Biochemist: The target is bacterioferritin, a bacterial iron-storage protein: MKGNEKLLTVLNQLLADELTAISQYMVHSEMCENWGYGKLHKAIENQAKDEMHHAEWLIQRIIFLEGTPVVSKLNPMKIGASVLEMVTNDQEAELGAVRAYNAAIALAHEVSDQASVDLLIRILKMEEDHEDWAEIQRDQIEQMGLQNYLTVQTEDAAGD

The starting design is a 64-residue minibinder: MLEKITGFPQRFVDSFKRDRKKEDGGRDISPAVAQIFLETLTRGVAEIYENNPHFHDFLEAIFR

Co-folded model of the target and the binder:
């Protein structure tokens, strides 16, 4: 089925953002594992896996619409030097994703592509959950202090 | 250092296979999609290494 050209362009822009997020979260996850923060490592790794699923779904949709997936483009990444900076940078990426998916949904609706609207809403809800998780972590750090927060994050070493 | 950079994406892709083998049938990803992403994720990690002093210092500490 031949898709709308503007929508295909936006789907590929979202794909580049998803690949960027996978890379950023994967690096943050590995840094947390190396520091011994197993709980953070697992949580961020799971979010990176979610972003990989989003990328797969976007590729499948672009192909169905007879577009060409652009899988080689990355946007700038922000790697934190500390857990607080990592969570803050990841939250900003999720807020950017929420804005981008809302704009894409509006376009998909405008061109009467309801199947793309459905897919994009599913992804948007997952991005909102990721943003909420980051917000909760920052609130916890503020309320209990960084050292107390980090003590809890050592509880679940990977692969035990 | 290049070996370490190329290892991160591969371990991440492999983690989907381990999750799929879990009793609950973890999250699956197509092997074809994983292969396509491996090159892009490897380049992404290399760009992070080149452009992020914190990640550069992190990798140096690991190899010490």
């Amino acid at each position: 089925m031949k898709g709308n050209e503007k929508l295909l362009t936006v789907l590929n822009q979202l794909l580049a953002d998803e690949l960027t997020a996978i890379s950023q979260y994967m690096v943050h996850s590995e840094m947390c594992e190396n520091w011994g923060y197993g709980k953070l490592h697992k949580a961020i790794e799971n979010q990176a896996k979610d972003e990989m699923h989003h990328a797969e779904w976007l590729i499948q949709r672009i192909i169905f619409l007879e577009g060409t997936p652009v899988v080689s483009k990355l946007n700038p990444m922000k790697i934190g030097a500390s857990v607080l900076e990592m969570v803050t940078n990841d939250q900003e990426a999720e807020l950017g994703a929420v804005r981008a998916y809302n704009a894409a949904i509006a376009l998909a609706h405008e061109v009467s592509d309801q199947a793309s609207v459905d897919l994009l809403i599913r992804i948007l809800k997952m991005e909102e959950d990721h943003e909420d998780w980051a917000e909760i972590q920052r609130d916890q750090i503020e309320q209990m202090g960084l050292q107390n927060y980090l003590t809890v994050q050592t509880e679940d070493a990977a692969g035990d | 250092m290049l070996e370490k950079i190329t290892g991160f994406p591969q371990r991440f892709v492999d983690s989907f296979k381990r999750d799929r083998k879990k009793e609950d049938g973890g999250r699956d990803i197509s092997p074809a999609v994983a292969q396509i992403f491996l090159e892009t994720l490897t380049r992404g990690v290399a760009e992070i290494y080149e452009n992020n002093p914190h990640f550069h210092d992190f990798l140096e500490a690991i190899f010490r």

Where is the site?

Structural biologist: It spans two helical stretches of the target, Leu19 to Trp35 and Glu45 to Ile59, and loop residues from Val71 to Ala81. All structures and binding effects here are computed predictions, not measurements.

Biochemist: Mutations are always in the binder, and each mutant is built on and compared with the template, the best design so far. Tell me whether His54 to Asn affects binding.

Structural biologist: It seems to: predicted binding weakens. A loop imidazole becomes a smaller amide, but the starting design has no reliable placement on the target, so contacts can't explain why.

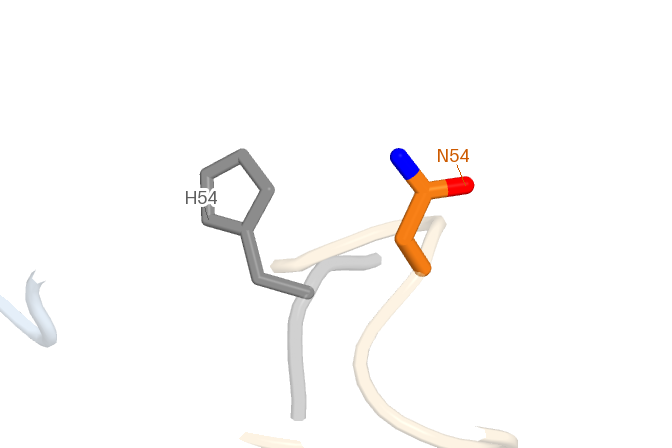
His54 to Asn, old binder overlaid on the new pose, with the old side chain gray and the new orange; target residues, elsewhere blue, are too distant to draw. Throughout, dashed lines are the polar contacts of just the one model drawn; the discussion ignores those that don't recur across predictions.

Biochemist: How does the Phe12 to Gln mutant fare against the template?

Structural biologist: It is predicted to fare worse. The first helix trades an aromatic ring for a polar amide, though neither version docks convincingly.

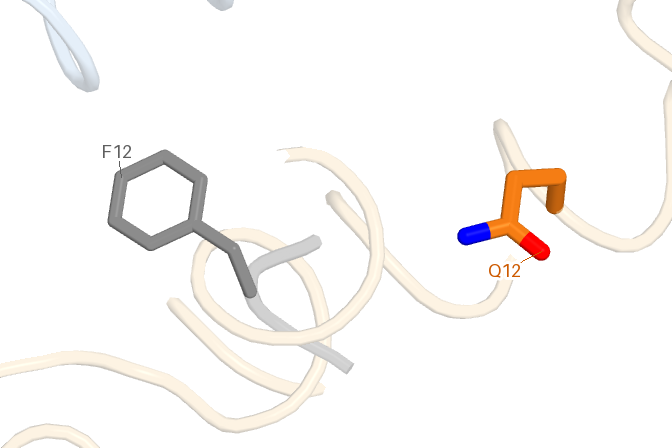
Phe12 to Gln, old binder overlaid on the new pose, with no target residue near enough to draw.

Biochemist: Is the binder improved by Phe12 to Asp?

Structural biologist: It appears not; modelled binding worsens. The pose is again uncertain, but losses with both an amide and an acid suggest this position prefers a hydrophobic side chain.

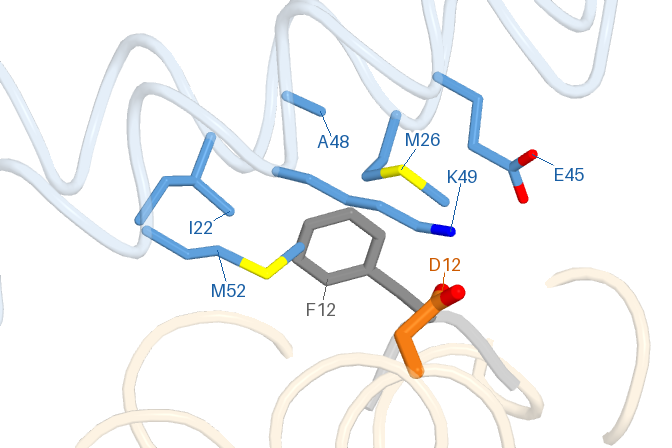
Phe12 to Asp, with target Met26, Ala48, Lys49 and Met52.

Biochemist: What's the binding outcome of Glu47 to Lys?

Structural biologist: A predicted reduction. This reverses a charge on the second helix, but without a settled pose I can't name a partner.

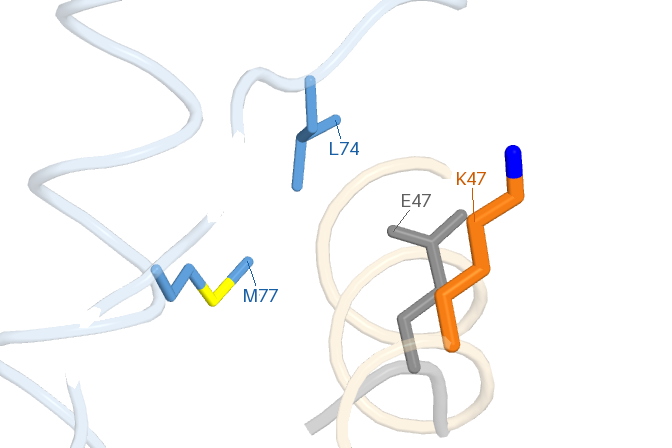
Glu47 to Lys, with target Leu74 and Met77.

Biochemist: Is the Ile48 to Phe mutant predicted to improve on the template?

Structural biologist: No, a step backward. A bulky ring may fit the second helix less well than a branched chain, though no dependable contacts confirm that.

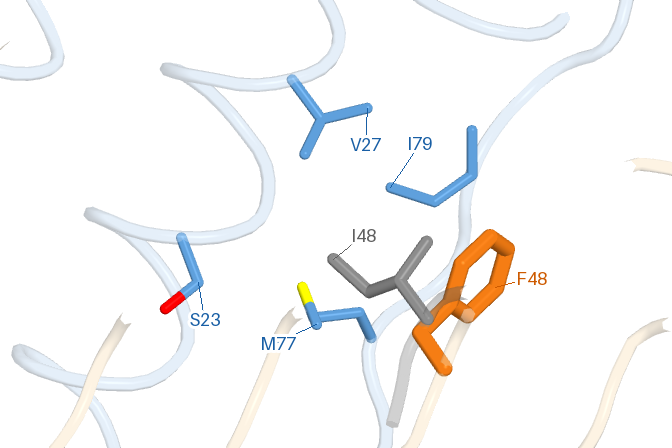
Ile48 to Phe, with target Ser23, Val27, Met77 and Ile79.

Biochemist: Tell me whether Leu41 to Lys affects binding.

Structural biologist: It seems to: computed binding weakens. A hydrophobic position on the second helix becomes positively charged, and the binder's placement stays unresolved.

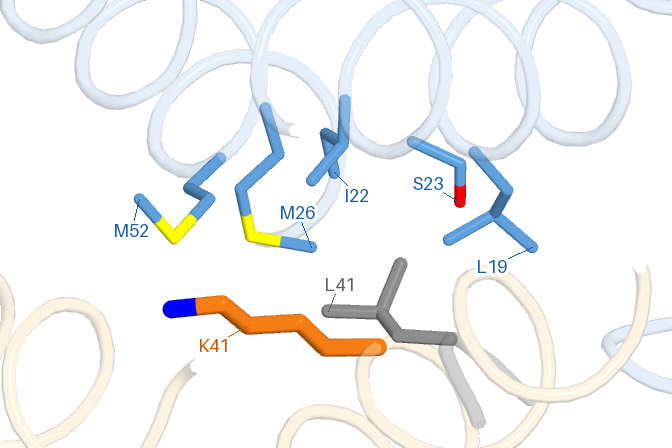
Leu41 to Lys, with target Leu19, Ile22, Ser23 and Met26.

Biochemist: How does Gly44 to His fare?

Structural biologist: Worse, in the prediction. Adding a ring where there was no side chain could cause crowding, but the poses are too uncertain to tell.

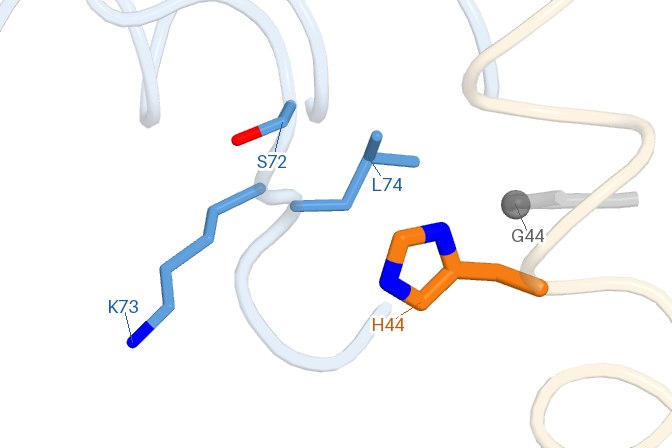
Gly44 to His, old binder overlaid on the new pose, with target Ser72, Lys73 and Leu74.

Biochemist: Is the binder improved by Phe12 to Glu together with Ser15 to Glu?

Structural biologist: It appears not; predicted binding worsens. The first helix gains two negative charges, whose effects I can't separate, and there is still no trustworthy pose.

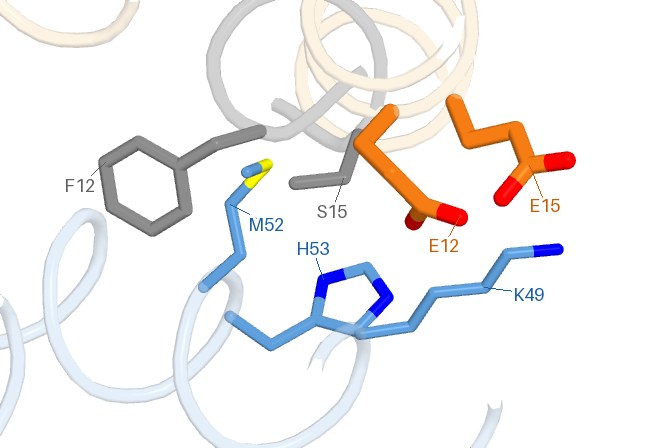
Phe12 to Glu and Ser15 to Glu, old binder overlaid on the new pose, with target Lys49, Met52 and His53.

Biochemist: What's the outcome of Leu41 to Gln?

Structural biologist: A large predicted improvement, and the binder now takes a defined pose. Gln41 packs against target Ile22 and Ser23, and hydrogen-bonds to the target's Leu19 and Ser23 backbone and Ser23 side chain. A neutral amide can both donate and accept hydrogen bonds, whereas leucine's side chain does neither and charged lysine only donates, which may explain the preference. This mutant becomes the template.

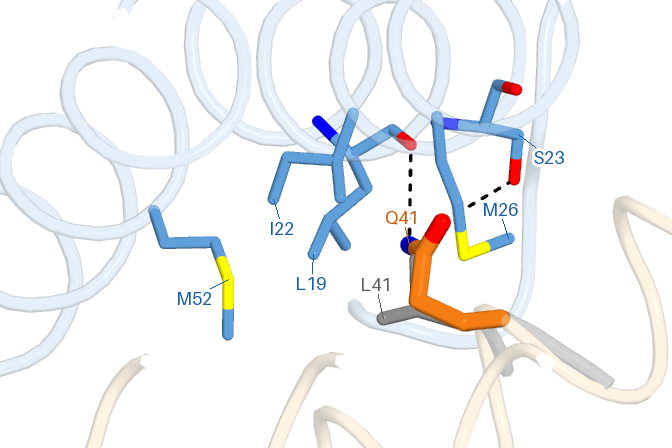
Leu41 to Gln, with target Leu19, Ile22, Ser23 and Met26.

Biochemist: Is Phe55 to Leu with Phe58 to Asp predicted to improve on that?

Structural biologist: Yes, a large improvement. Binder loop residue 55 moves from target Val27 and Met31 to Ile79 and Ala81. On the third helix, Phe58 lay against target Met31 and Asn34; Asp58 keeps Met31 and hydrogen-bonds to target Trp35, whose ring NH suits a carboxylate.

Elsewhere, binder Ile62 settles on target Val27 and binder Arg20 on target His53 and Glu56, while losses include binder Arg11's salt bridge to target Glu30. Neither mutation can be credited alone, and both join the template.

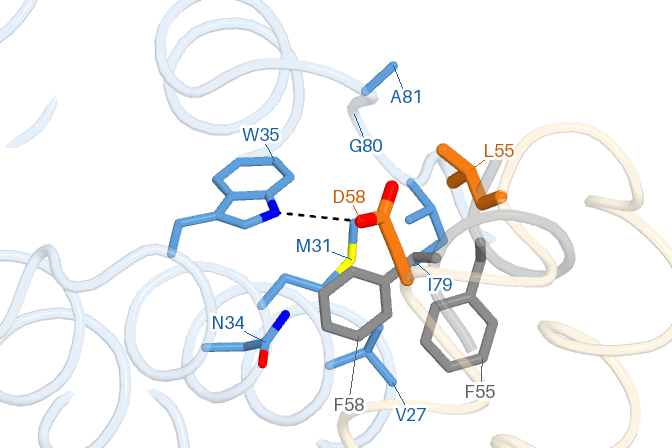
Phe55 to Leu and Phe58 to Asp, with target Val27, Met31, Trp35, Ile79 and Ala81.

Biochemist: Tell me whether Arg20 to Tyr affects binding.

Structural biologist: It seems to: modelled binding weakens. Both side chains rest on target His53 and Glu56, but the salt bridge to Glu56 becomes a hydrogen bond. That acid probably favors a positive partner.

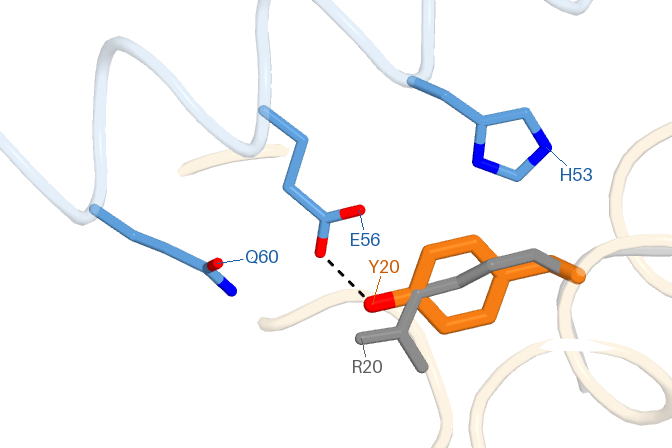
Arg20 to Tyr, with target His53, Glu56 and Gln60.

Biochemist: How does Phe12 to Asn combined with Arg20 to Tyr fare?

Structural biologist: Far worse, by prediction. Phe12 nestles among target Met26, Ala48, Lys49 and Met52, whereas Asn12 only grazes target Glu30, Glu33, His41 and Glu45. Tyr20 again gives up the salt bridge, but it costs less alone, so the extra damage probably comes from losing the Phe12 ring.

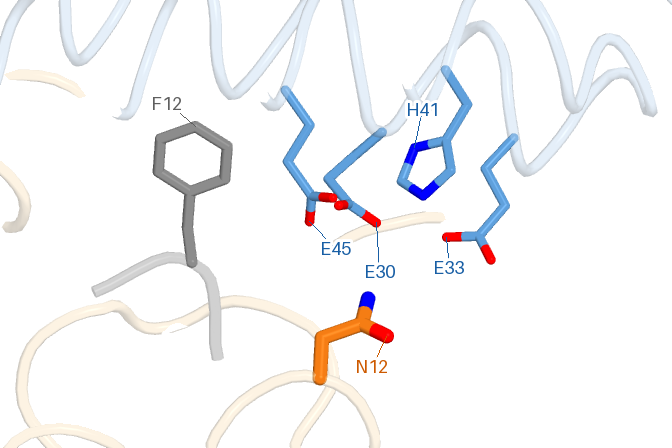
Phe12 to Asn, old binder overlaid on the new pose, with target Glu30, Glu33, His41 and Glu45.

Biochemist: Is the binder improved by Phe16 to Glu with Ile48 to Val?

Structural biologist: It appears not; predicted binding worsens sharply. Phe16 covers target Lys49, Met52 and His53, while Glu16 keeps only His53, adding a hydrogen bond there. The shorter Val48 holds target Val27 and Ile79 but no longer reaches Ser23 or Met77. Both shed packing, so either could be responsible.

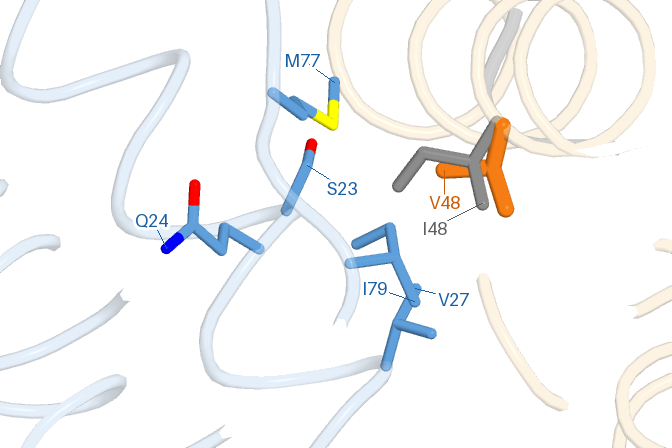
Ile48 to Val, with target Ser23, Val27, Met77 and Ile79.

Biochemist: What's the outcome of Asp19 to Glu with Phe37 to Tyr?

Structural biologist: A large predicted reduction. Binder Glu19 keeps the salt bridge to target Lys49 but stops packing against it. Tyr37 stays on target Leu19 and Met52, but trades packing on Ala55 and Glu56 for hydrogen bonds to the backbone of Met52 and Glu56. The added length may spoil a close fit at either position.

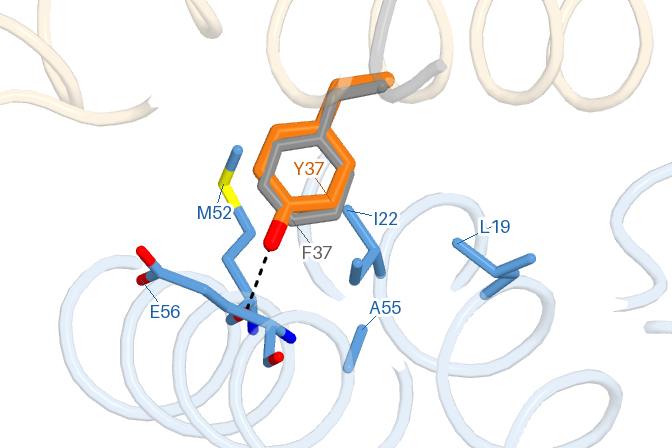
Phe37 to Tyr, with target Leu19, Met52, Ala55 and Glu56.

Biochemist: Is Pro9 to Val predicted to improve on the template?

Structural biologist: Yes, an improvement. Either residue merely brushes target Met26, so the effect looks indirect; perhaps removing proline's backbone constraint lets the first helix adjust. Binder Phe12, Phe37 and Gln41 gain packing on target Glu45, Ile22 and Met26 respectively, while Phe37 leaves target Glu56. Val9 joins the template.

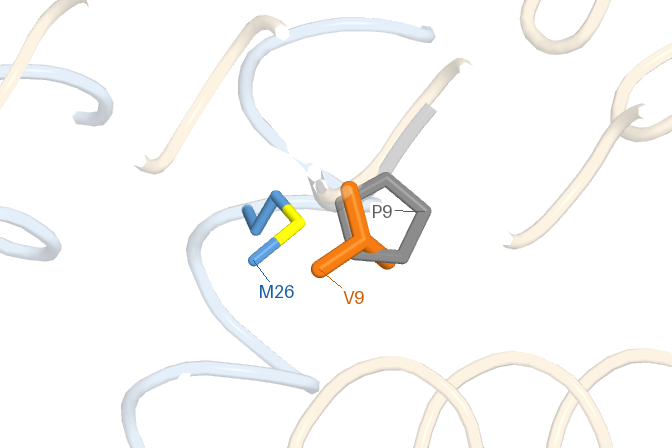
Pro9 to Val, with target Met26.

Biochemist: Tell me whether Phe16 to Asn affects binding.

Structural biologist: It seems to: computed binding weakens. Asn16 still meets target Lys49 and Met52 but misses His53, which also loses its hydrogen bond with binder Glu23 while gaining one with binder Arg20. A small amide apparently can't replace the ring's broad surface.

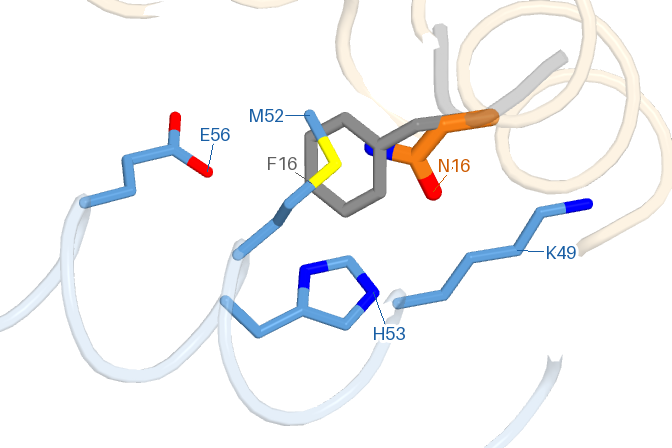
Phe16 to Asn, with target Lys49, Met52, His53 and Glu56.

Biochemist: How does Phe12 to Asp with Arg43 to Lys fare?

Structural biologist: It is predicted to fare worse. Asp12 retains only target Met26, losing Glu45, Ala48, Lys49 and Met52. Arg43 hydrogen-bonds to the backbone of target Val71 and Ser72, while Lys43 reaches only Ser72. The earlier mutants make position 12 the likelier cause, though this pair doesn't isolate it.

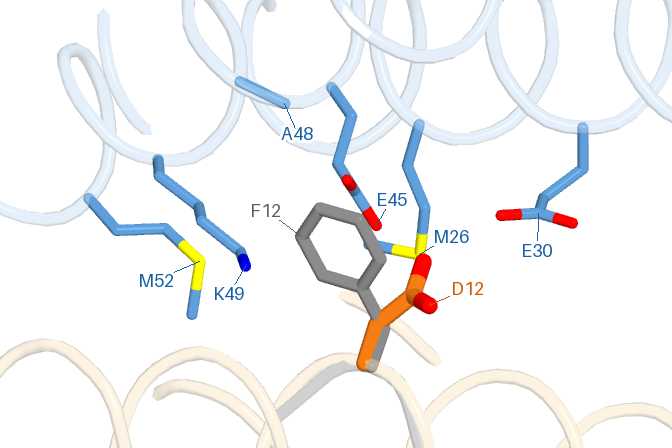
Phe12 to Asp, with target Met26, Glu45, Ala48, Lys49 and Met52.

Biochemist: Is the binder improved by Gln10 to Glu with Arg43 to Ala?

Structural biologist: It appears not; predicted binding is about the same, so the template stays. Position 10 has no lasting target contact either way, and Ala43 abandons arginine's hold on target Val71 and Ser72. Those hydrogen bonds seem dispensable, unless Glu10 somehow compensates.

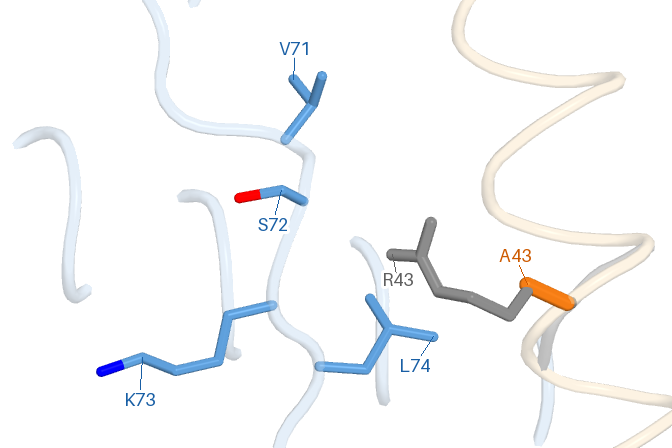
Arg43 to Ala, with target Val71, Ser72, Lys73 and Leu74.

Biochemist: What's the outcome of Phe16 to Tyr?

Structural biologist: No meaningful shift is predicted, and the template is unchanged. The ring still covers target Lys49, Met52 and His53, and adds hydrogen bonds to His53 and Glu56. Those gains may be offset as binder Arg20 and Ile36 lose packing on target Glu56 and Ile59 respectively. Set beside Asn16, this suggests the ring is what counts.

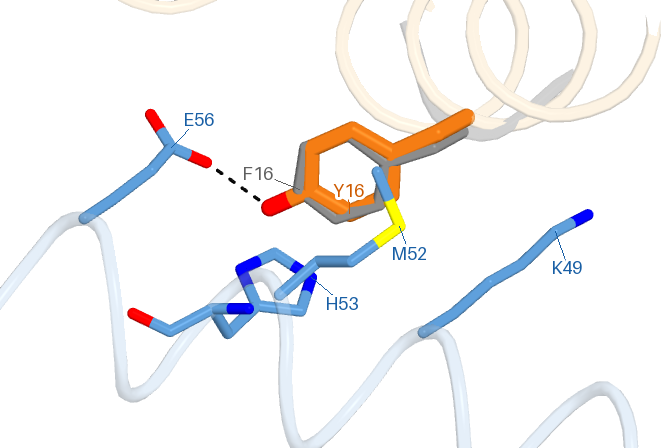
Phe16 to Tyr, with target Lys49, Met52, His53 and Glu56.

Biochemist: Which design ranks best overall?

Structural biologist: The one carrying Pro9 to Val, Leu41 to Gln, Phe55 to Leu and Phe58 to Asp. Its interface is confidently modelled, and it is predicted to bind far better than the start: MLEKITGFVQRFVDSFKRDRKKEDGGRDISPAVAQIFLETQTRGVAEIYENNPHLHDDLEAIFR

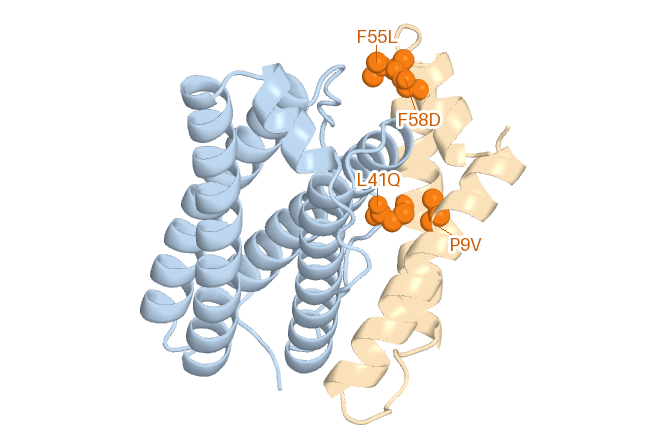
The final complex, target pale blue and binder pale orange, with side chains that differ from the start as orange spheres.

Biochemist: So what does this target want from a binder?

Structural biologist: The predictions favor aromatic rings around target Met52, supplied by binder Phe12, Phe37 and either Phe or Tyr at 16. They favor a neutral amide, Gln41, hydrogen-bonding to target Leu19 and Ser23. Nearby charges are complementary, with binder Arg20 facing target Glu56 and binder Asp19 facing target Lys49.

Further along, they favor aliphatic Ile48 against target Val27, Met77 and Ile79, and the binder pair Leu55 and Asp58 reaching target Ile79 and Trp35 respectively. Valine is preferred to proline at binder position 9, while 10 and 43 look tolerant.

In the binder, they argue against amides or acids at 12 and 16, lysine at 41, tyrosine at 20 and phenylalanine at 48, and more tentatively against trading close packing for extra hydrogen bonds at 37.